Designing a nanobody against a Paenibacillus WYL domain-containing protein

The starting design is a 123-residue nanobody, modelled against the strands and an adjoining loop of a WYL domain-containing protein from Paenibacillus.

Target sequence: MHLEHYIGREIEIIYEDRRGEITQRRIVVRSIRDGVLHATCMKAKAWRPFRLERILSWQPVKGRTA

Starting nanobody: QVQLVETGGGLVQAGGSLRLSCVASGGTSSILGTGWFRQAPGKERDFVAGIILIRGTTYYQDSVKGRFTISRDNAKNTVYLQMNSLKPEDTAVYYCKADYLLSRGIIELLNVWGRGTLVTVSS

The two are predicted to dock like this:
Amino acid sequence: MHLEHYIGREIEIIYEDRRGEITQRRIVVRSIRDGVLHATCMKAKAWRPFRLERILSWQPVKGRTA
Amino acid sequence: QVQLVETGGGLVQAGGSLRLSCVASGGTSSILGTGWFRQAPGKERDFVAGIILIRGTTYYQDSVKGRFTISRDNAKNTVYLQMNSLKPEDTAVYYCKADYLLSRGIIELLNVWGRGTLVTVSS
């Protein structure tokens, strides 16, 4: 997994929340440390942590990074 | 495409037990999670229990904790709901839901529902 190569980049993640709901989210990776991905959620324009163990899948977002 | 079939519903007396089965077919290796939901007459469909298949992590609505157990048999592509100490309030149609990935150049999260199986708990 090369997630650390996407710092500053927009990705989509498939995430398992604490209630077991599976969602697809578009985020910009800000940092990764101590098992946590710190990101900006593009929809909310707000910072959010994501536990790496709960990221079920991810992919780069193709297209502009405006 | 993933398809789901529920079985195991029926009529049971309060205090009794039933085991529901959810059998998946078509693209089953792409399933990330499977859950059980229920809908009583005139009510909205509510979450009951779920399992994240790759991790084995389970989740339960508070009202069923200790009475219901979700489990899986990967060889049979089947997820079970063991329902013990049943109450009349558990009467509902039980639906199985799967969340899965479709990958055709772009990864997309999709879900599918079974047709449901009726559970009736008599007092």

Numbering is sequential along each chain and follows no antibody scheme. All structures and binding effects here come from prediction, with no laboratory measurement behind them.

The nanobody's CDR2 gathers around target Glu16, with Arg55 forming a salt bridge and Tyr59 a hydrogen bond. Its Leu32, in CDR1, and Ile52, in CDR2, cover target Ile22 and Leu56. In CDR3, Leu101 and Leu109 meet target Ile14, while the loop's backbone hydrogen-bonds to target Gln24 and Gln59. Every substitution is in the nanobody, and each trial is compared with the working design, the best so far.

1. Ile52Ser + Tyr59Asn. Ile52 lies against target Glu16, Ile22 and Leu56, and Tyr59 hydrogen-bonds to target Glu16 and Arg54. The pair is predicted to weaken binding, and no reliable pose emerges. Both replacements are smaller and more polar, so lost nonpolar cover is a plausible cause.

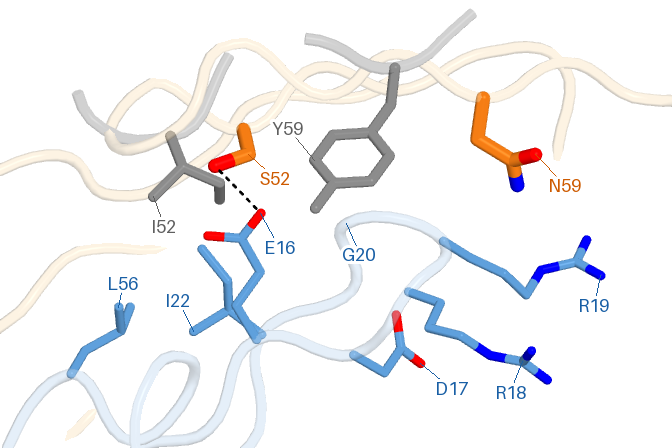
Ile52Ser + Tyr59Asn, with old side chains gray, new ones orange and target residues, including Glu16, Ile22 and Leu56, blue. These views use one predicted model apiece and draw its polar contacts as dashes; the text counts only contacts that most of the models share.

2. Leu102Pro + Ile107Leu. In CDR3, Leu102 has no lasting target contact, while Ile107 touches target Gln59 and makes backbone hydrogen bonds to it and Gln24. The result is a predicted gain, and both substitutions enter the working design. Leu107 keeps those bonds and also reaches target Glu12, Ile14, Ser57 and Trp58, while the nanobody's Thr57 gains a hydrogen bond to target Glu16. Leucine branches farther from the backbone and probably fits these strands better, although Pro102, still out of contact, may help by stiffening the loop.

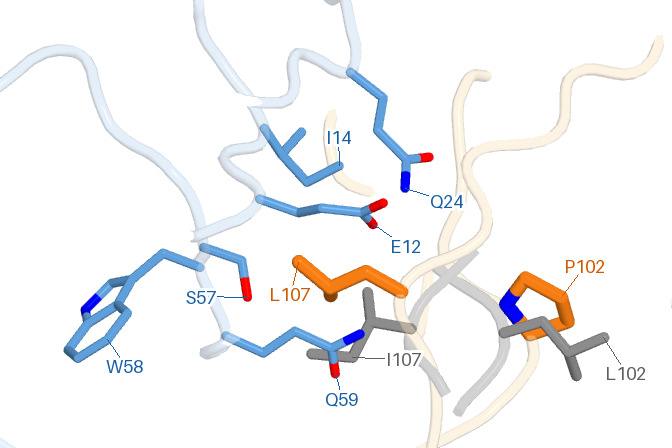
Leu102Pro + Ile107Leu, with target Glu12, Ile14, Gln24, Ser57, Trp58 and Gln59.

3. Arg55Pro + Thr57Arg. Arg55 pairs with target Glu16 and hydrogen-bonds to the backbone of target Glu53, and Thr57 also bonds to Glu16. A large predicted loss follows, with no dependable placement of the nanobody. Proline cannot form a salt bridge, and an arginine two positions along apparently cannot compensate.

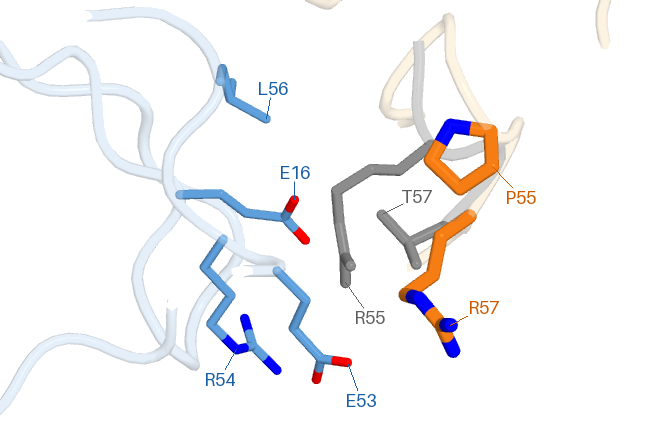
Arg55Pro + Thr57Arg overlaid on the earlier pose, with target Glu16, Glu53, Arg54 and Leu56.

4. Tyr59Leu + Asp99Ser. Besides its hydrogen bonds, Tyr59 lies along target Arg18, Arg19 and Gly20. Asp99, in CDR3, touches target Ile22. Binding is predicted to weaken sharply, and the pose becomes uncertain. Leucine lacks tyrosine's flat ring and hydroxyl, a likely cause, though this pair cannot separate the two changes.

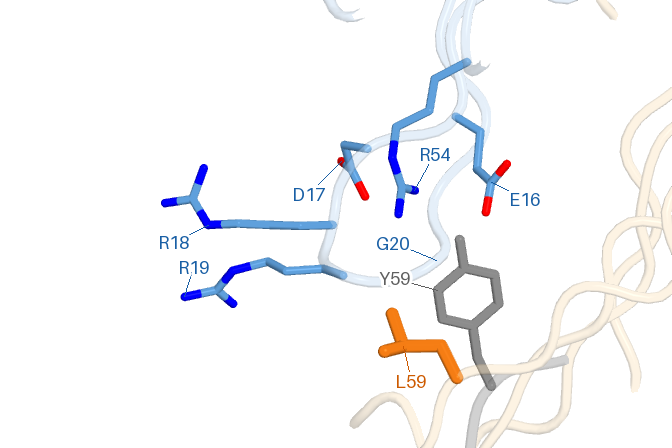
Tyr59Leu, with target Glu16, Arg54 and the stretch from Asp17 to Gly20.

5. Leu32Ile + Ile106Ala. Leu32 rests on target Ile22, and Ile106, in CDR3, only grazes target Gln59. These modest changes bring a large predicted loss and leave the docking unresolved. The contacts do not explain so large an effect, though either residue might support its loop's shape.

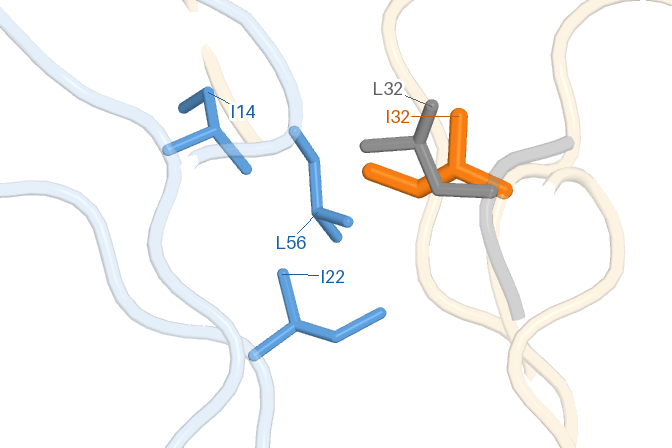
Leu32Ile, with target Ile14, Ile22 and Leu56.

6. Gly105Ser + Glu108Ser. These CDR3 residues brush target Gln59 and Gln24, respectively. The pair is predicted to weaken binding greatly, and no trustworthy pose is found. Such light contacts leave the loss unexplained.

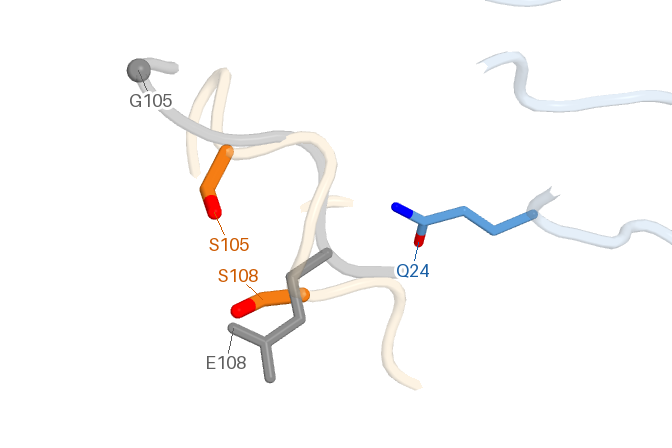
Gly105Ser + Glu108Ser overlaid on the earlier pose, with target Gln24.

7. Arg55Thr + Leu107Asn. Arg55 supplies the salt bridge to target Glu16, and Leu107 spans target Glu12, Ile14 and Ser57 through Gln59. The predicted loss is large, with no settled binding position. Threonine is short and uncharged, and asparagine puts a polar amide where leucine fitted, so both ends of the interface may suffer.

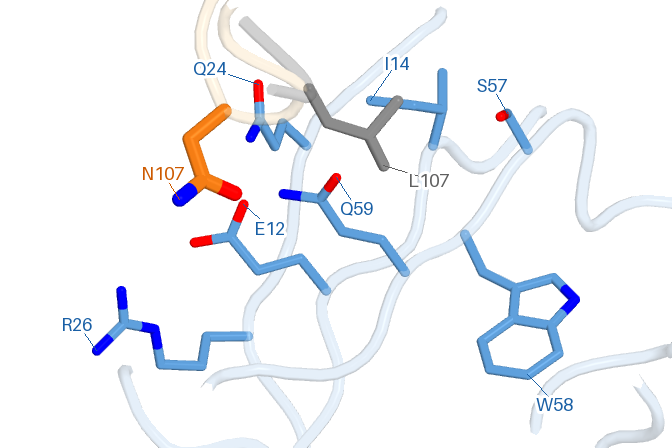
Leu107Asn overlaid on the earlier pose, with target Glu12, Ile14, Gln24 and Ser57 through Gln59.

8. Gly33Thr + Leu109Ile. Gly33, in CDR1, skims target Ile22. Leu109 contacts target Ile14, Ile22 and Thr23, and its backbone bonds to target Gln24. Together they give a large predicted loss and no credible pose. Both replacements branch next to the backbone, which could crowd the surface around Ile22.

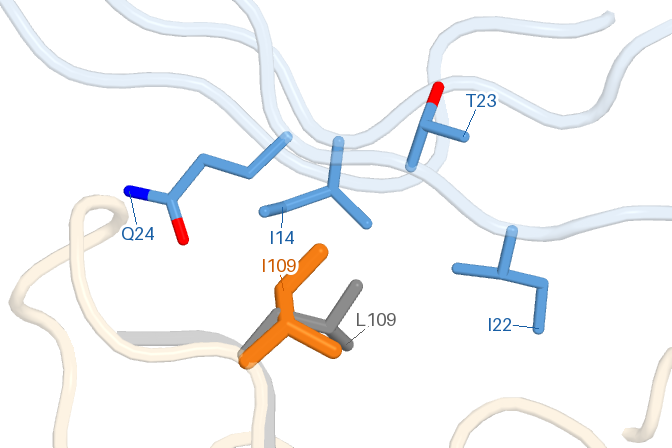
Leu109Ile overlaid on the earlier pose, with target Ile14, Ile22, Thr23 and Gln24.

9. Ile52Lys + Asp99Leu. Both original residues touch target Ile22, and Ile52 also meets target Glu16 and Leu56. This combination is predicted to weaken binding substantially, leaving the complex poorly defined. Although Glu16 is nearby, lysine may bury its charge against nonpolar side chains, and Leu99 may add strain of its own.

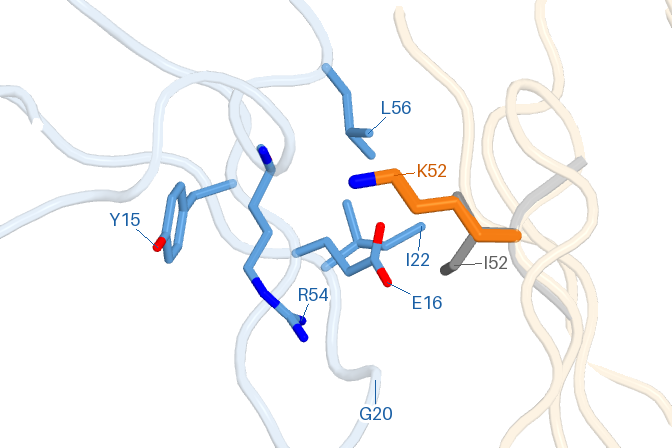
Ile52Lys overlaid on the earlier pose, with target Glu16, Ile22, Arg54 and Leu56.

10. Tyr59Glu + Leu101Phe. Tyr59 bonds to target Glu16 and Arg54, while Leu101 leans on target Ile14. The outcome is a large predicted loss, without a reliable arrangement of the chains. Glutamate could be repelled by Glu16 despite the neighboring arginines, and phenylalanine may be too bulky beside Ile14.

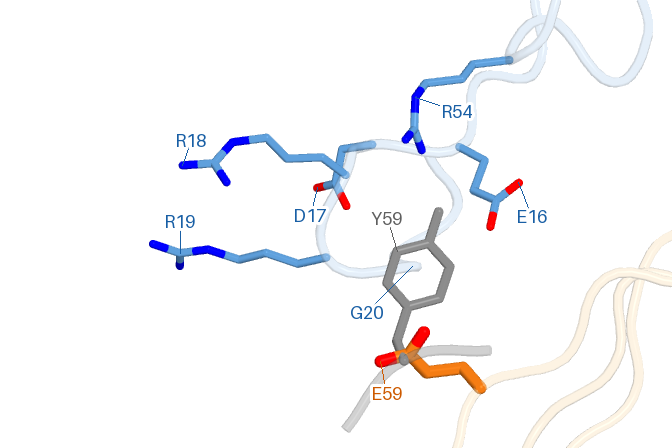
Tyr59Glu, with target Glu16, Arg18, Arg19, Gly20 and Arg54.

11. Ile52Met + Leu107Tyr. Ile52 covers target Ile22 and Leu56, and Leu107 lies across the strands bearing target Ile14 and Trp58. Predicted binding falls steeply, and the pose is unresolved. Both replacements retain nonpolar surface, suggesting that shape matters too: methionine is more flexible and tyrosine much larger.

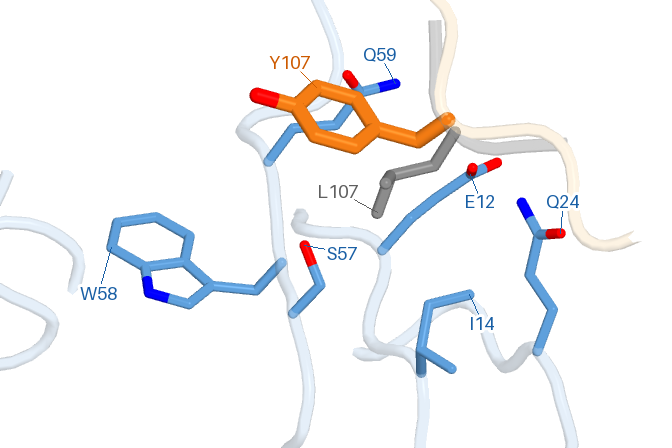
Leu107Tyr overlaid on the earlier pose, with target Glu12, Ile14, Gln24 and Ser57 through Gln59.

12. Asp99Ser + Gly105Thr. Asp99 sits against target Ile22, and Gly105 makes only glancing contact with target Gln59. The pair is predicted to strengthen binding, and both join the working design. Ser99 still touches Ile22, and Thr105 adds a backbone hydrogen bond to Gln59. The nanobody's Leu32 and Leu107 also reach target Leu56 and Ile13, respectively. Removing a charge beside Ile22 and settling CDR3 could each help. Since Ser99 is tolerated here, Tyr59Leu becomes the likelier cause of the loss in trial 4.

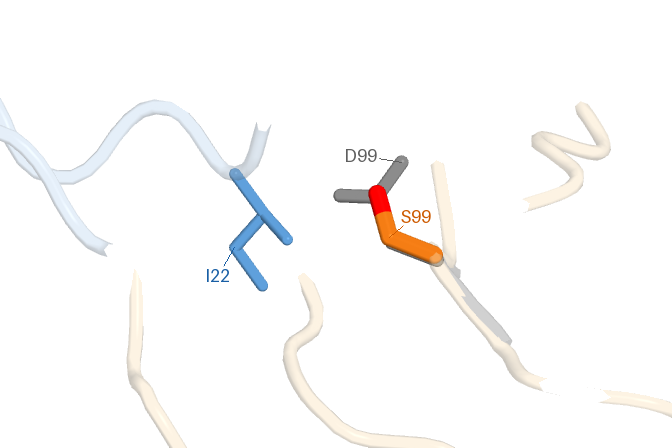
Asp99Ser, with target Ile22.

13. Thr28Ile + Leu107Pro. Thr28, in CDR1, has no persistent target contact, whereas Leu107 covers target Glu12 through Ile14 and Ser57 through Gln59. There is a large predicted loss. Ile28 stays out of contact. Pro107 still touches Glu12 and Gln59 and bonds to target Gln24, but loses its other contacts and the backbone bond to Gln59, and CDR1 and CDR2 loosen too. Proline's short ring and missing backbone NH probably account for this.

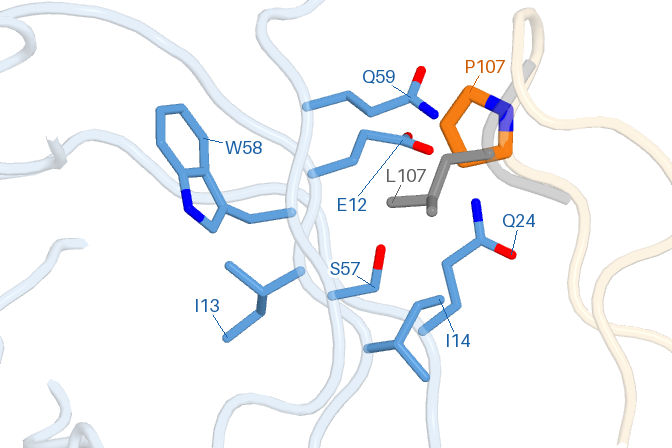
Leu107Pro, with target Glu12 through Ile14, Gln24 and Ser57 through Gln59.

14. Ser99Gln + Glu108Thr. Ser99 contacts target Ile22, and Glu108 lightly touches target Gln24. Predicted binding is essentially unchanged, so the working design stays. Gln99 adds a hydrogen bond to the backbone of Ile22, Thr108 remains peripheral, and Leu107 loses contact with target Ile13. The new bond may simply be offset by poorer fit elsewhere.

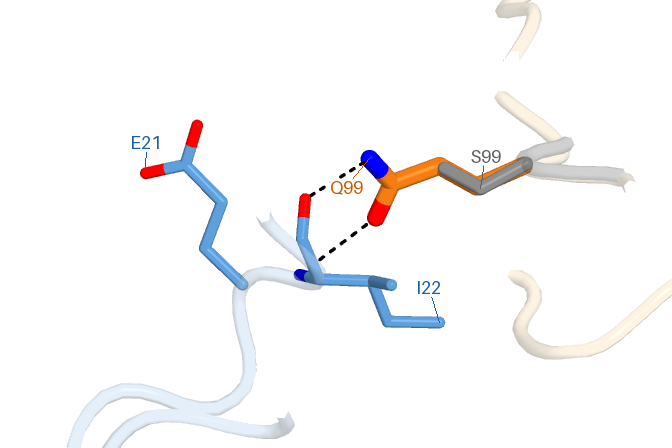
Ser99Gln, with target Glu21 and Ile22.

15. Thr57Ser + Tyr59Phe. Both original hydroxyl groups can serve target Glu16, to which each residue hydrogen-bonds, and Tyr59 also bonds to target Arg54. The pair is predicted to weaken binding severely. Phe59 keeps the ring's contacts but has no hydrogen bonds, Ser57 only grazes Glu16, and Arg55 fits less closely against it. The polar network therefore appears essential, although the two substitutions' shares are unknown.

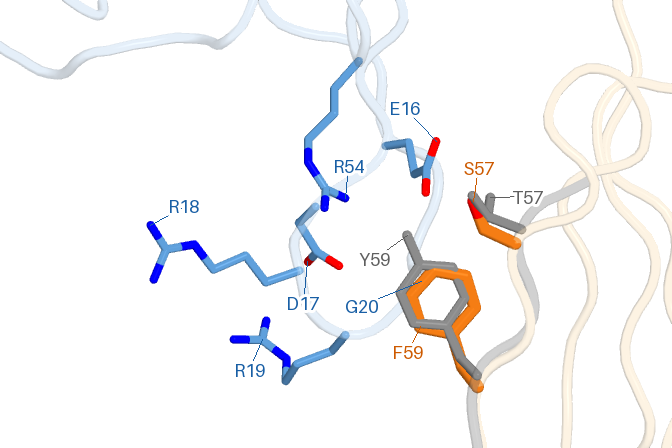
Thr57Ser + Tyr59Phe, with target Glu16 through Gly20 and Arg54.

16. Leu107Phe + Leu109Ile. Leu107 spans the strands around target Ile14 and bonds to target Gln59, while Leu109 contacts target Ile14 and Ile22 through Gln24. This gives a predicted loss. Phe107 touches the same residues as leucine, but it and Thr105 lose their backbone bonds to Gln59. Ile109 keeps its backbone bond to Gln24 but no longer nestles against Thr23 or Gln24. A new bond from the nanobody's Arg104 to target Ser57 does not compensate. The altered shapes probably shift CDR3 off its backbone pairing.

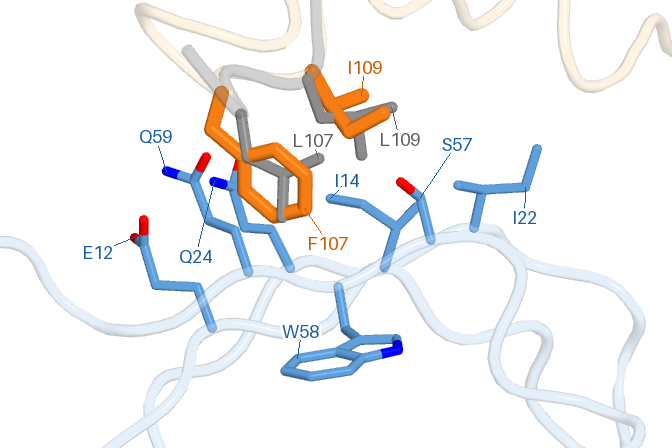
Leu107Phe + Leu109Ile, with target Glu12, Ile14, Ile22, Gln24 and Ser57 through Gln59.

The best design is that of trial 12, carrying Asp99Ser + Leu102Pro + Gly105Thr + Ile107Leu. It shows a large predicted gain over the start, and its modelled interface is moderately confident.

Final nanobody: QVQLVETGGGLVQAGGSLRLSCVASGGTSSILGTGWFRQAPGKERDFVAGIILIRGTTYYQDSVKGRFTISRDNAKNTVYLQMNSLKPEDTAVYYCKASYLPSRTILELLNVWGRGTLVTVSS

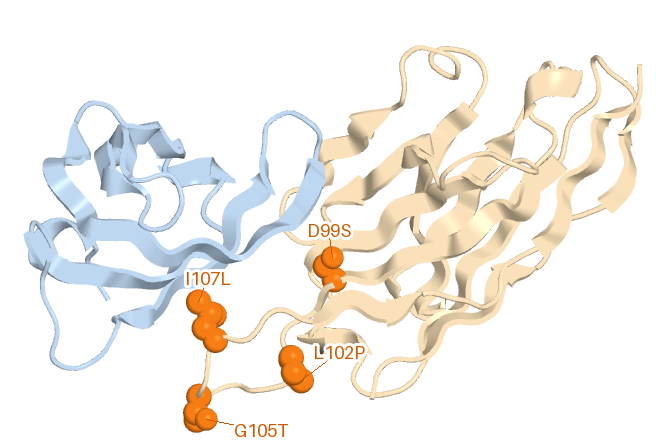
The final complex, with the target pale blue, the nanobody pale orange and side chains that differ from the start as orange spheres.

Because the substitutions come in pairs, preferences at single positions remain inferences. Around target Glu16, the predictions favor a polar network from the nanobody's Arg55, Thr57 and Tyr59, with tyrosine supplying both ring and hydroxyl. Over target Ile14, Ile22 and Leu56, they favor the aliphatic side chains Leu32, Ile52, Leu101 and Leu109. Along the target's strands, they favor leucine at nanobody position 107 and intact backbone bonds from Thr105, Leu107 and Leu109 to target Gln24 and Gln59. Nanobody position 99 accepts a neutral polar residue, serine or glutamine. The predictions argue against removing the hydrogen-bond partners of Glu16, against replacing Ile52 with a polar, charged or more flexible residue or Leu109 with isoleucine, and against asparagine, proline or an aromatic ring at position 107.